The binder covers an exposed strand of a YtkA-like domain-containing protein from Paenibacillus ginsengarvi, along with the loops at either end. This surface offers free backbone groups and a short hydrophobic stretch, bordered by lysines and an arginine. All structures and binding outcomes here are computed predictions, and none comes from an experiment.

Target sequence: MYAVSIESPEQIKIKEVFSMTATLLNSSSNRVAIRHASKLFKFIIKDSKGKRVNVIAMADVGKVGPFGTNETLTEQYEYKLESPGQYEVSAIAVFQIGDGEHQENYELETNKLVIEVMR

Starting binder: GILINLDGKKRLYIYLDVSDPDRPIPVIEVLLPGEDEPVRVEFDEKEYILYYAVKSEEKADRVAKVVQENWPEILELLPEIRPYLLN

Predicted complex (target, then binder):
Amino acid sequence: MYAVSIESPEQIKIKEVFSMTATLLNSSSNRVAIRHASKLFKFIIKDSKGKRVNVIAMADVGKVGPFGTNETLTEQYEYKLESPGQYEVSAIAVFQIGDGEHQENYELETNKLVIEVMR
Amino acid sequence: GILINLDGKKRLYIYLDVSDPDRPIPVIEVLLPGEDEPVRVEFDEKEYILYYAVKSEEKADRVAKVVQENWPEILELLPEIRPYLLN
Repeated sequence: MYAVSIESPEQIKIKEVFSMTATLLNSSSNRVAIRHASKLFKFIIKDSKGKRVNVIAMADVGKVGPFGTNETLTEQYEYKLESPGQYEVSAIAVFQIGDGEHQENYELETNKLVIEVMR
Repeated sequence: GILINLDGKKRLYIYLDVSDPDRPIPVIEVLLPGEDEPVRVEFDEKEYILYYAVKSEEKADRVAKVVQENWPEILELLPEIRPYLLN
């Protein structure tokens, strides 16, 4: 079983660089091999109208590594918002577990958070 | 297509690839300083993801930085290439 979560500031000012952190936890009893693209998480920022604000760059570079029981993998994502208002943030972990013939595909969405951007 | 000249001799060339007319693809070609060949970056409008192929993580990061730093300008230009998709 795998769990995901995201953390972010609750309030920021316009043009202030802020950071979000997404975490993937291996809650299983097994040490496994994990595979993902150049990024583990697709961070999603939407404005108050639901419009996607940020684009994610996903290079053709695969990564493989161990993923032990109770181990976490984290990614940080920095951004800067130019307009005040409320924004919804989340992230989607996209990864594979196991070897090539018995590979299991996962796409797990974190909780959603609201960031208030002030002048 | 639309050409954007950037600081540091970087260039972006934005166009719609219609080589398969049933599957048009928005493309951003990124020319990094000191490079002879641009990197072809395909934009997946549904997923809001940029896909591209490079040989190293260092170059991958350089390409990502250029496109993401200039994304507002690129976004303003995307409607200009889309009208002929509707015709």

At the outset, the binder's fifth strand runs alongside target Ile56, Met58 and Asp60, pairing backbone to backbone, while its first helix reaches target Val55 and Lys63. This design is the initial reference, and any mutant that improves on the reference replaces it.

The first mutant changes binder tyrosine 48 to asparagine and glutamine 68 to glutamate. The tyrosine, on the pairing strand, lies against target Arg52, Asn54 and Val55 and pairs with Ile56; the glutamine, on the first helix, hydrogen-bonds to the Val55 backbone. The mutant is predicted to bind better and becomes the reference. Asn48 bonds to the backbone of target Asn54, while Glu68 forms a salt bridge with target Lys39, contacts Ile56 and bonds to the Ala57 backbone. The charge pair plausibly helps, though either mutation could be responsible.

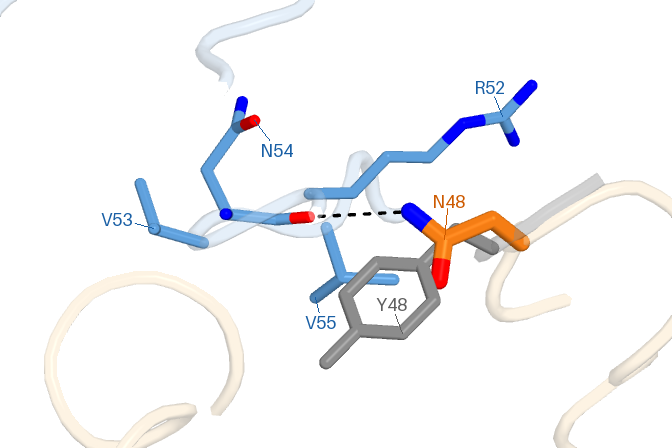
Binder tyrosine 48 to asparagine beside target Arg52, Val53, Asn54 and Val55, with the old side chain gray, the new one orange and the target's residues blue. These views use one predicted model apiece and draw its polar contacts as dashes; a bond that most other predictions lack is treated as absent in the text.

In the middle of the pairing strand come leucine 50 to valine and tyrosine 51 to phenylalanine. The leucine rests on target Val55 and Ala57, the tyrosine on Met58. This pair scores far below the reference. Backbone pairing survives, but Val50 no longer reaches target Val55 and Phe51 only grazes Met58, suggesting that the strand needs side-chain packing as well.

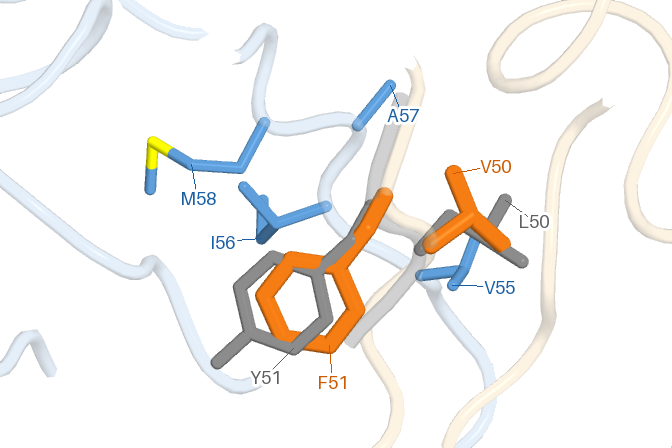
Leucine 50 to valine and tyrosine 51 to phenylalanine, with target Val55 through Met58.

Another mutant combines glutamate 47 to aspartate, in a loop that brushes target Lys42 and Arg52, with tyrosine 52 to isoleucine, where the ring covers target Ala57, Met58 and Ala59. Predicted binding is about the same, so the reference stays. Ile52 keeps the backbone bonds but packs only against target Ala57. New contacts from neighboring binder residues to target Met58 and Asp60 may compensate.

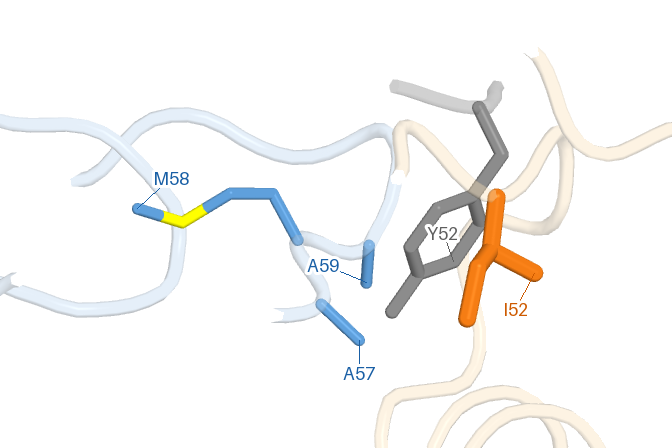
Tyrosine 52 to isoleucine, with target Ala57, Met58 and Ala59.

Isoleucine 49 to threonine alters a strand residue lying against target Lys42, and arginine 82 to glutamate alters a second-helix residue with no stable target contact. The combination is computed to be favorable, and both mutations are carried forward. Thr49 hydrogen-bonds to target Lys42, giving its amino group a polar partner. Glu82 has no steady partner in this model, although its charge may suit the basic surroundings.

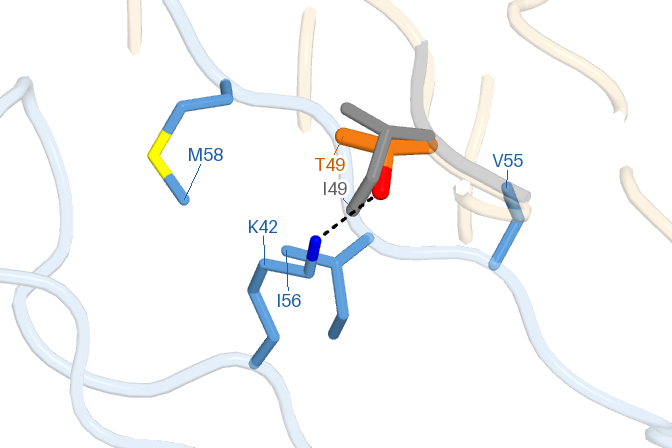
Isoleucine 49 to threonine, with target Lys42, Val55, Ile56 and Met58.

Next are asparagine 48 to histidine and alanine 60 to glycine. The asparagine contacts target Arg52 and Asn54, while the alanine, in the first helix, just reaches Ala59. In silico, the mutant underperforms by a wide margin. His48 keeps those contacts and adds target Val55, so its contacts do not explain the drop. Glycine may destabilize the helix, and binder Glu47 also loses a backbone hydrogen bond with target Arg52.

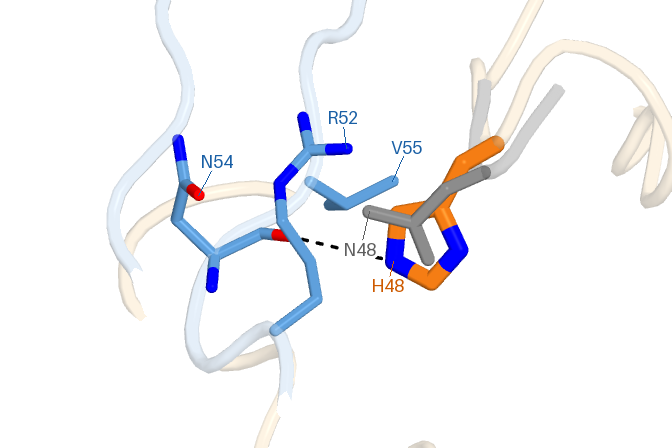
Asparagine 48 to histidine, with target Arg52, Asn54 and Val55.

Lysine 10 to alanine, on the second strand, and leucine 86 to glutamate, near the C terminus, replace residues that make no lasting contact with the target. The result scores level with the reference and is not kept. Neither new residue engages the target, which probably explains the indifference.

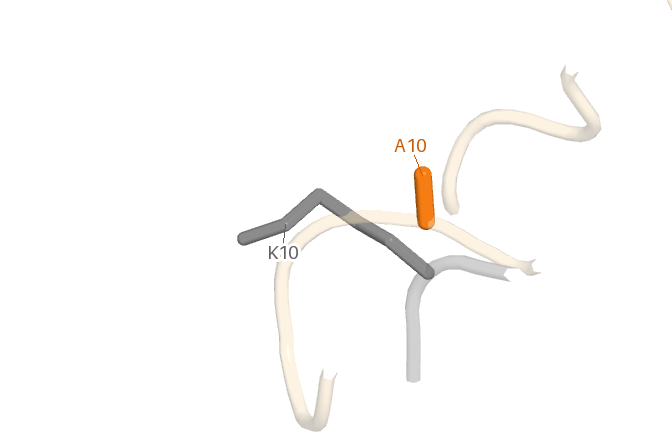
Lysine 10 to alanine, with no target residue near enough to draw.

Four mutations then arrive together: threonine 49 to valine, tyrosine 51 to alanine, alanine 53 to tyrosine and tryptophan 71 to phenylalanine. On the target, the old residues respectively bond to Lys42, cover Met58, skim Asp60, and lie over Asn54 and Val55. The mutant is predicted to bind worse. Val49 trades the hydrogen bond for packing against target Lys42, Ile56 and Met58, and Tyr53 gains nothing. Ala51 nearly loses target Met58 and Phe71 loses Asn54, so shrinking these aromatics may cost more than the new packing returns.

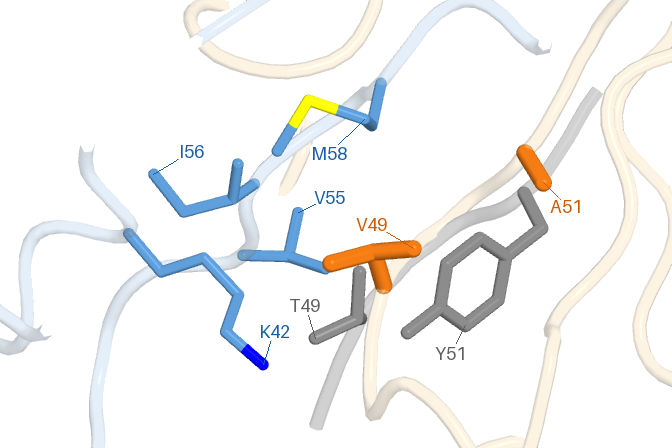
Threonine 49 to valine and tyrosine 51 to alanine, with target Lys42, Val55, Ile56 and Met58.

Just past the pairing strand, valine 54 to leucine accompanies glutamate 57 to aspartate. The valine makes a backbone hydrogen bond with target Asp60, and the glutamate a salt bridge with Lys63. The change is computed to be strongly unfavorable. Both interactions give way to glancing contacts. Aspartate may be too short for the lysine, or leucine may fit the loop poorly; this mutant cannot separate the two.

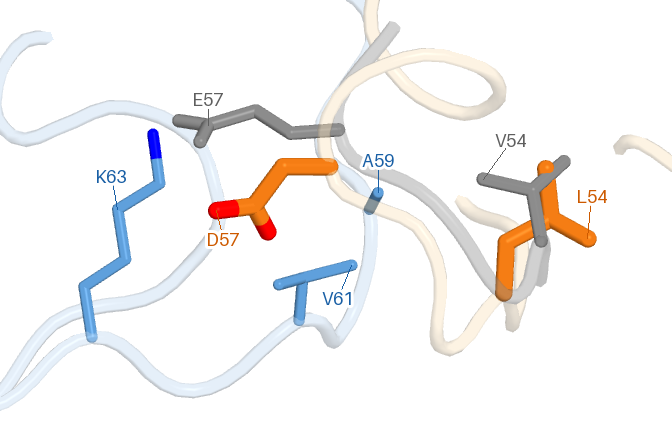
Valine 54 to leucine and glutamate 57 to aspartate, with target Ala59, Val61 and Lys63.

Tyrosine 51 to tryptophan enlarges the ring on target Met58, while glutamate 68 to glutamine restores the starting residue at a position contacting target Lys39 and Val55 through Ala57. Together they score far below the reference. Trp51 holds target Met58 and adds Ala37, but Gln68 retains only Ala57. Losing the salt bridge and nearby packing is a likely cause, though the bulkier ring may contribute.

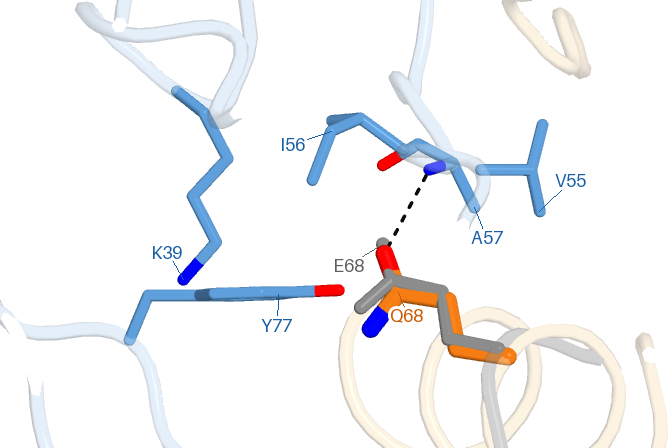
Glutamate 68 to glutamine, with target Lys39, Val55, Ile56, Ala57 and Tyr77.

Asparagine 48 to tryptophan and glutamate 68 to phenylalanine put rings where polar groups bond to target Asn54, Lys39 and Ala57. This mutant underperforms in silico. Trp48 lies against target Arg52 and Val55, and Phe68 against Val55 and Ala57, but those polar bonds disappear, as does the one from binder Thr49 to target Lys42. Hydrophobic contact seems an incomplete substitute here.

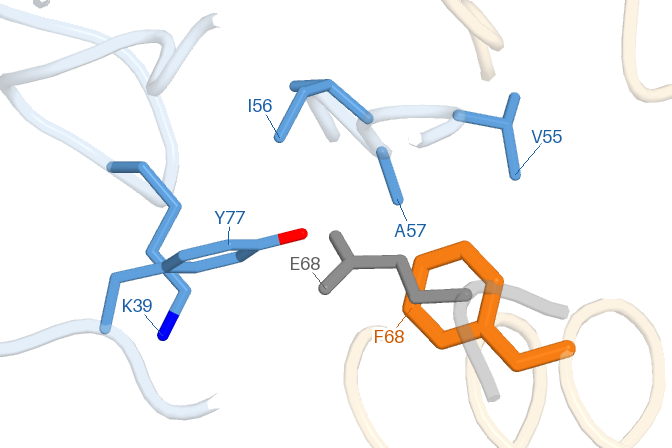
Glutamate 68 to phenylalanine, with target Lys39, Val55, Ile56, Ala57 and Tyr77.

Leucine 50 to proline changes a residue whose backbone pairs with target Ile56 and Met58, and glutamate 57 to lysine changes the partner of target Lys63. The mutant is predicted to bind far worse and cannot be placed reliably on the target. With no contacts to inspect, chemistry offers two suspects: proline lacks the amide hydrogen needed for pairing, and the new lysine would face a like charge.

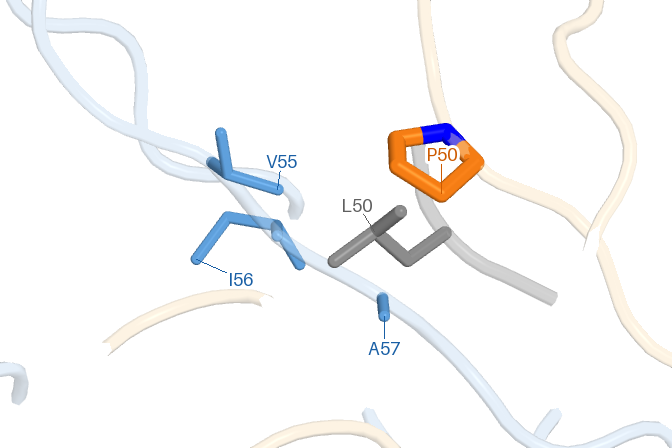
Leucine 50 to proline, with target Val55, Ile56 and Ala57.

Asparagine 48 to serine, at the contact with target Arg52 and Asn54, is tried with glutamate 57 to aspartate, at the bridge to Lys63. Computed binding is essentially unchanged, and the reference stands. Ser48 preserves the asparagine's contacts and pairs with target Ile56, while Asp57 again loses the bridge. Unless serine is compensating, that bridge is dispensable, and the earlier drop with Asp57 owes more to binder Leu54.

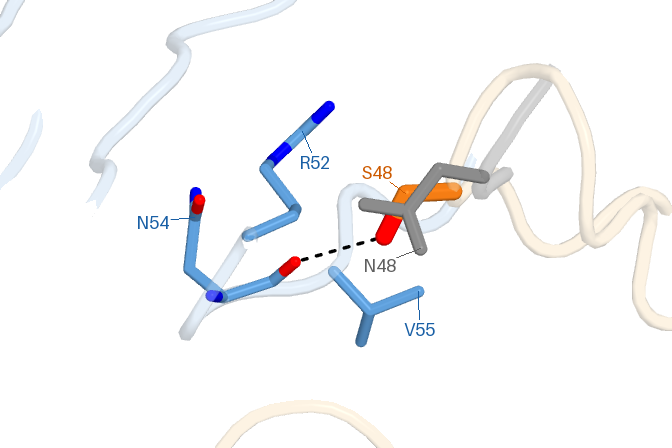
Asparagine 48 to serine, with target Arg52, Asn54 and Val55.

The next mutant carries lysine 10 to alanine, valine 27 to threonine and phenylalanine 43 to tyrosine, all on strands, plus leucine 78 to valine in a loop. Only the phenylalanine touches the target, lightly, at Val55. The set outperforms the reference in silico and replaces it. None of the new residues makes a steady contact. Elsewhere, binder Glu47 and Thr49 engage target Lys42 more fully and Thr49 reaches Ile56, while binder Asn48 releases target Arg52 and Asn54. A subtle repositioning is possible, but the contacts single out no mutation.

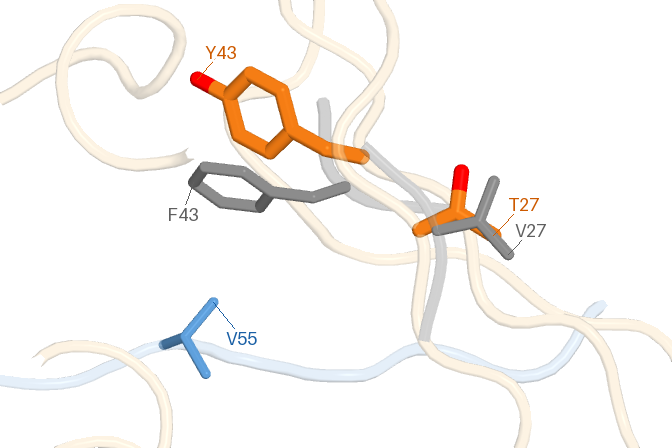
Phenylalanine 43 to tyrosine and valine 27 to threonine, with target Val55.

On the first helix, glutamate 57 to tyrosine replaces a residue lying against target Lys63, and tryptophan 71 to phenylalanine one spanning Asn54 and Val55. The pair is computed to be unfavorable. Tyr57 gains target Val61 and Gly62, but Phe71 again loses Asn54, and binder Thr49 loses its packing. Both mutants containing Phe71 fall behind, which hints that the larger ring matters.

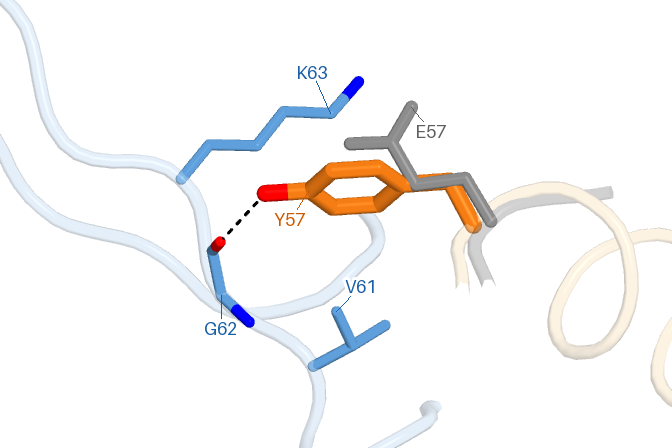
Glutamate 57 to tyrosine, with target Val61, Gly62 and Lys63.

Leucine 50 to valine returns, now with glutamate 68 to lysine. The leucine sits on target Val55 and Ala57, and the glutamate pairs with Lys39. This mutant scores far below the reference, with no dependable bound arrangement. Repulsion from target Lys39 and reduced packing by the valine are both plausible reasons.

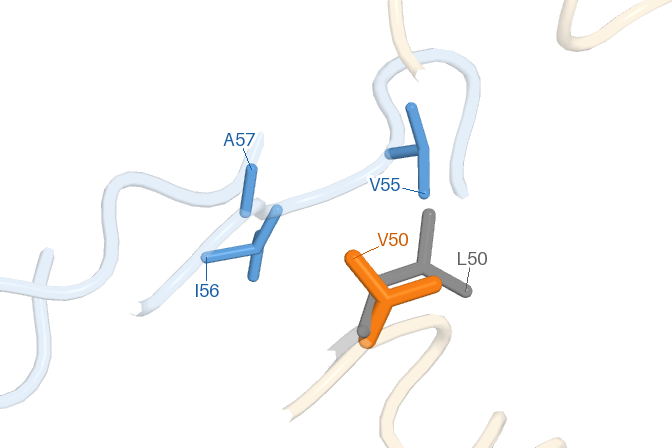
Leucine 50 to valine, with target Val55, Ile56 and Ala57.

Tyrosine 52 to leucine replaces the ring over target Ala57 through Ala59, and alanine 64 to glycine removes a helix methyl group at the fringe of target Lys39 and Ala57. The mutant is predicted to bind much worse. Leu52 keeps the backbone pairing but loses target Ala59, and binder Thr49 loses its packing. Since isoleucine is tolerated at position 52 in an earlier mutant, suspicion falls on another glycine in the helix, though it is not tested alone.

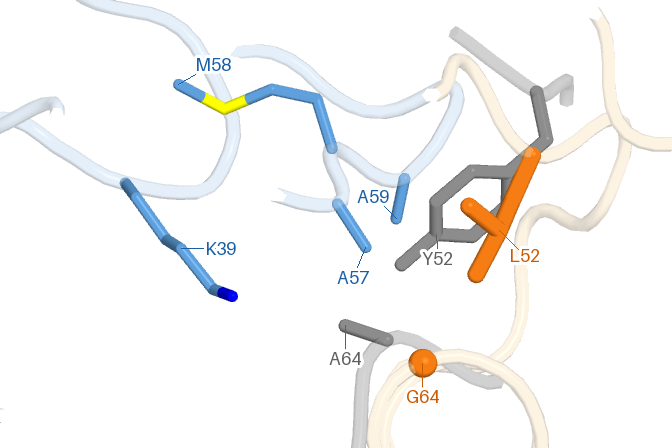
Tyrosine 52 to leucine and alanine 64 to glycine, with target Lys39, Ala57, Met58 and Ala59.

The best design is therefore the thirteenth mutant, which differs from the start by Ala10, Thr27, Tyr43, Asn48, Thr49, Glu68, Val78 and Glu82. It is predicted to bind far better than the starting binder, with a confidently modelled interface.

Final binder: GILINLDGKARLYIYLDVSDPDRPIPTIEVLLPGEDEPVRVEYDEKENTLYYAVKSEEKADRVAKVVEENWPEILELVPEIEPYLLN

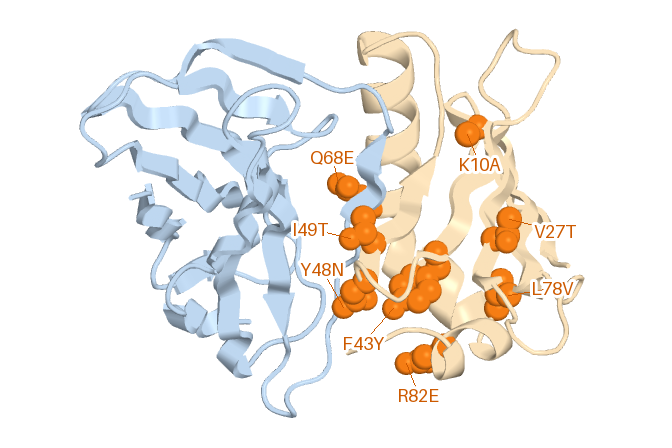
The final complex, with the target pale blue, the binder pale orange and the side chains that differ from the start as orange spheres.

The predictions favor a binder that pairs its backbone with target Ile56, Met58 and Asp60 through positions 50 and 52, then covers the neighboring surface with substantial hydrophobic side chains. Binder Leu50 lies on target Val55 and Ala57, Tyr51 on Met58, Tyr52 on Ala57 through Ala59, and Trp71 on Asn54 and Val55. Around this core they favor acidic or polar partners for the target's lysines: binder Glu68 for Lys39, Glu47 and Thr49 for Lys42 and, in the final model, Glu82 for Lys51. Binder position 48 does best with a small polar residue, and position 57 appears to accept either acid.

Because the mutations come in groups, the cautions are inferences. In the binder, the predictions argue against valine or proline at 50, replacing Tyr51, leucine at 54, a smaller ring at 71, glycine in the first helix, and giving up the negative charge at 68.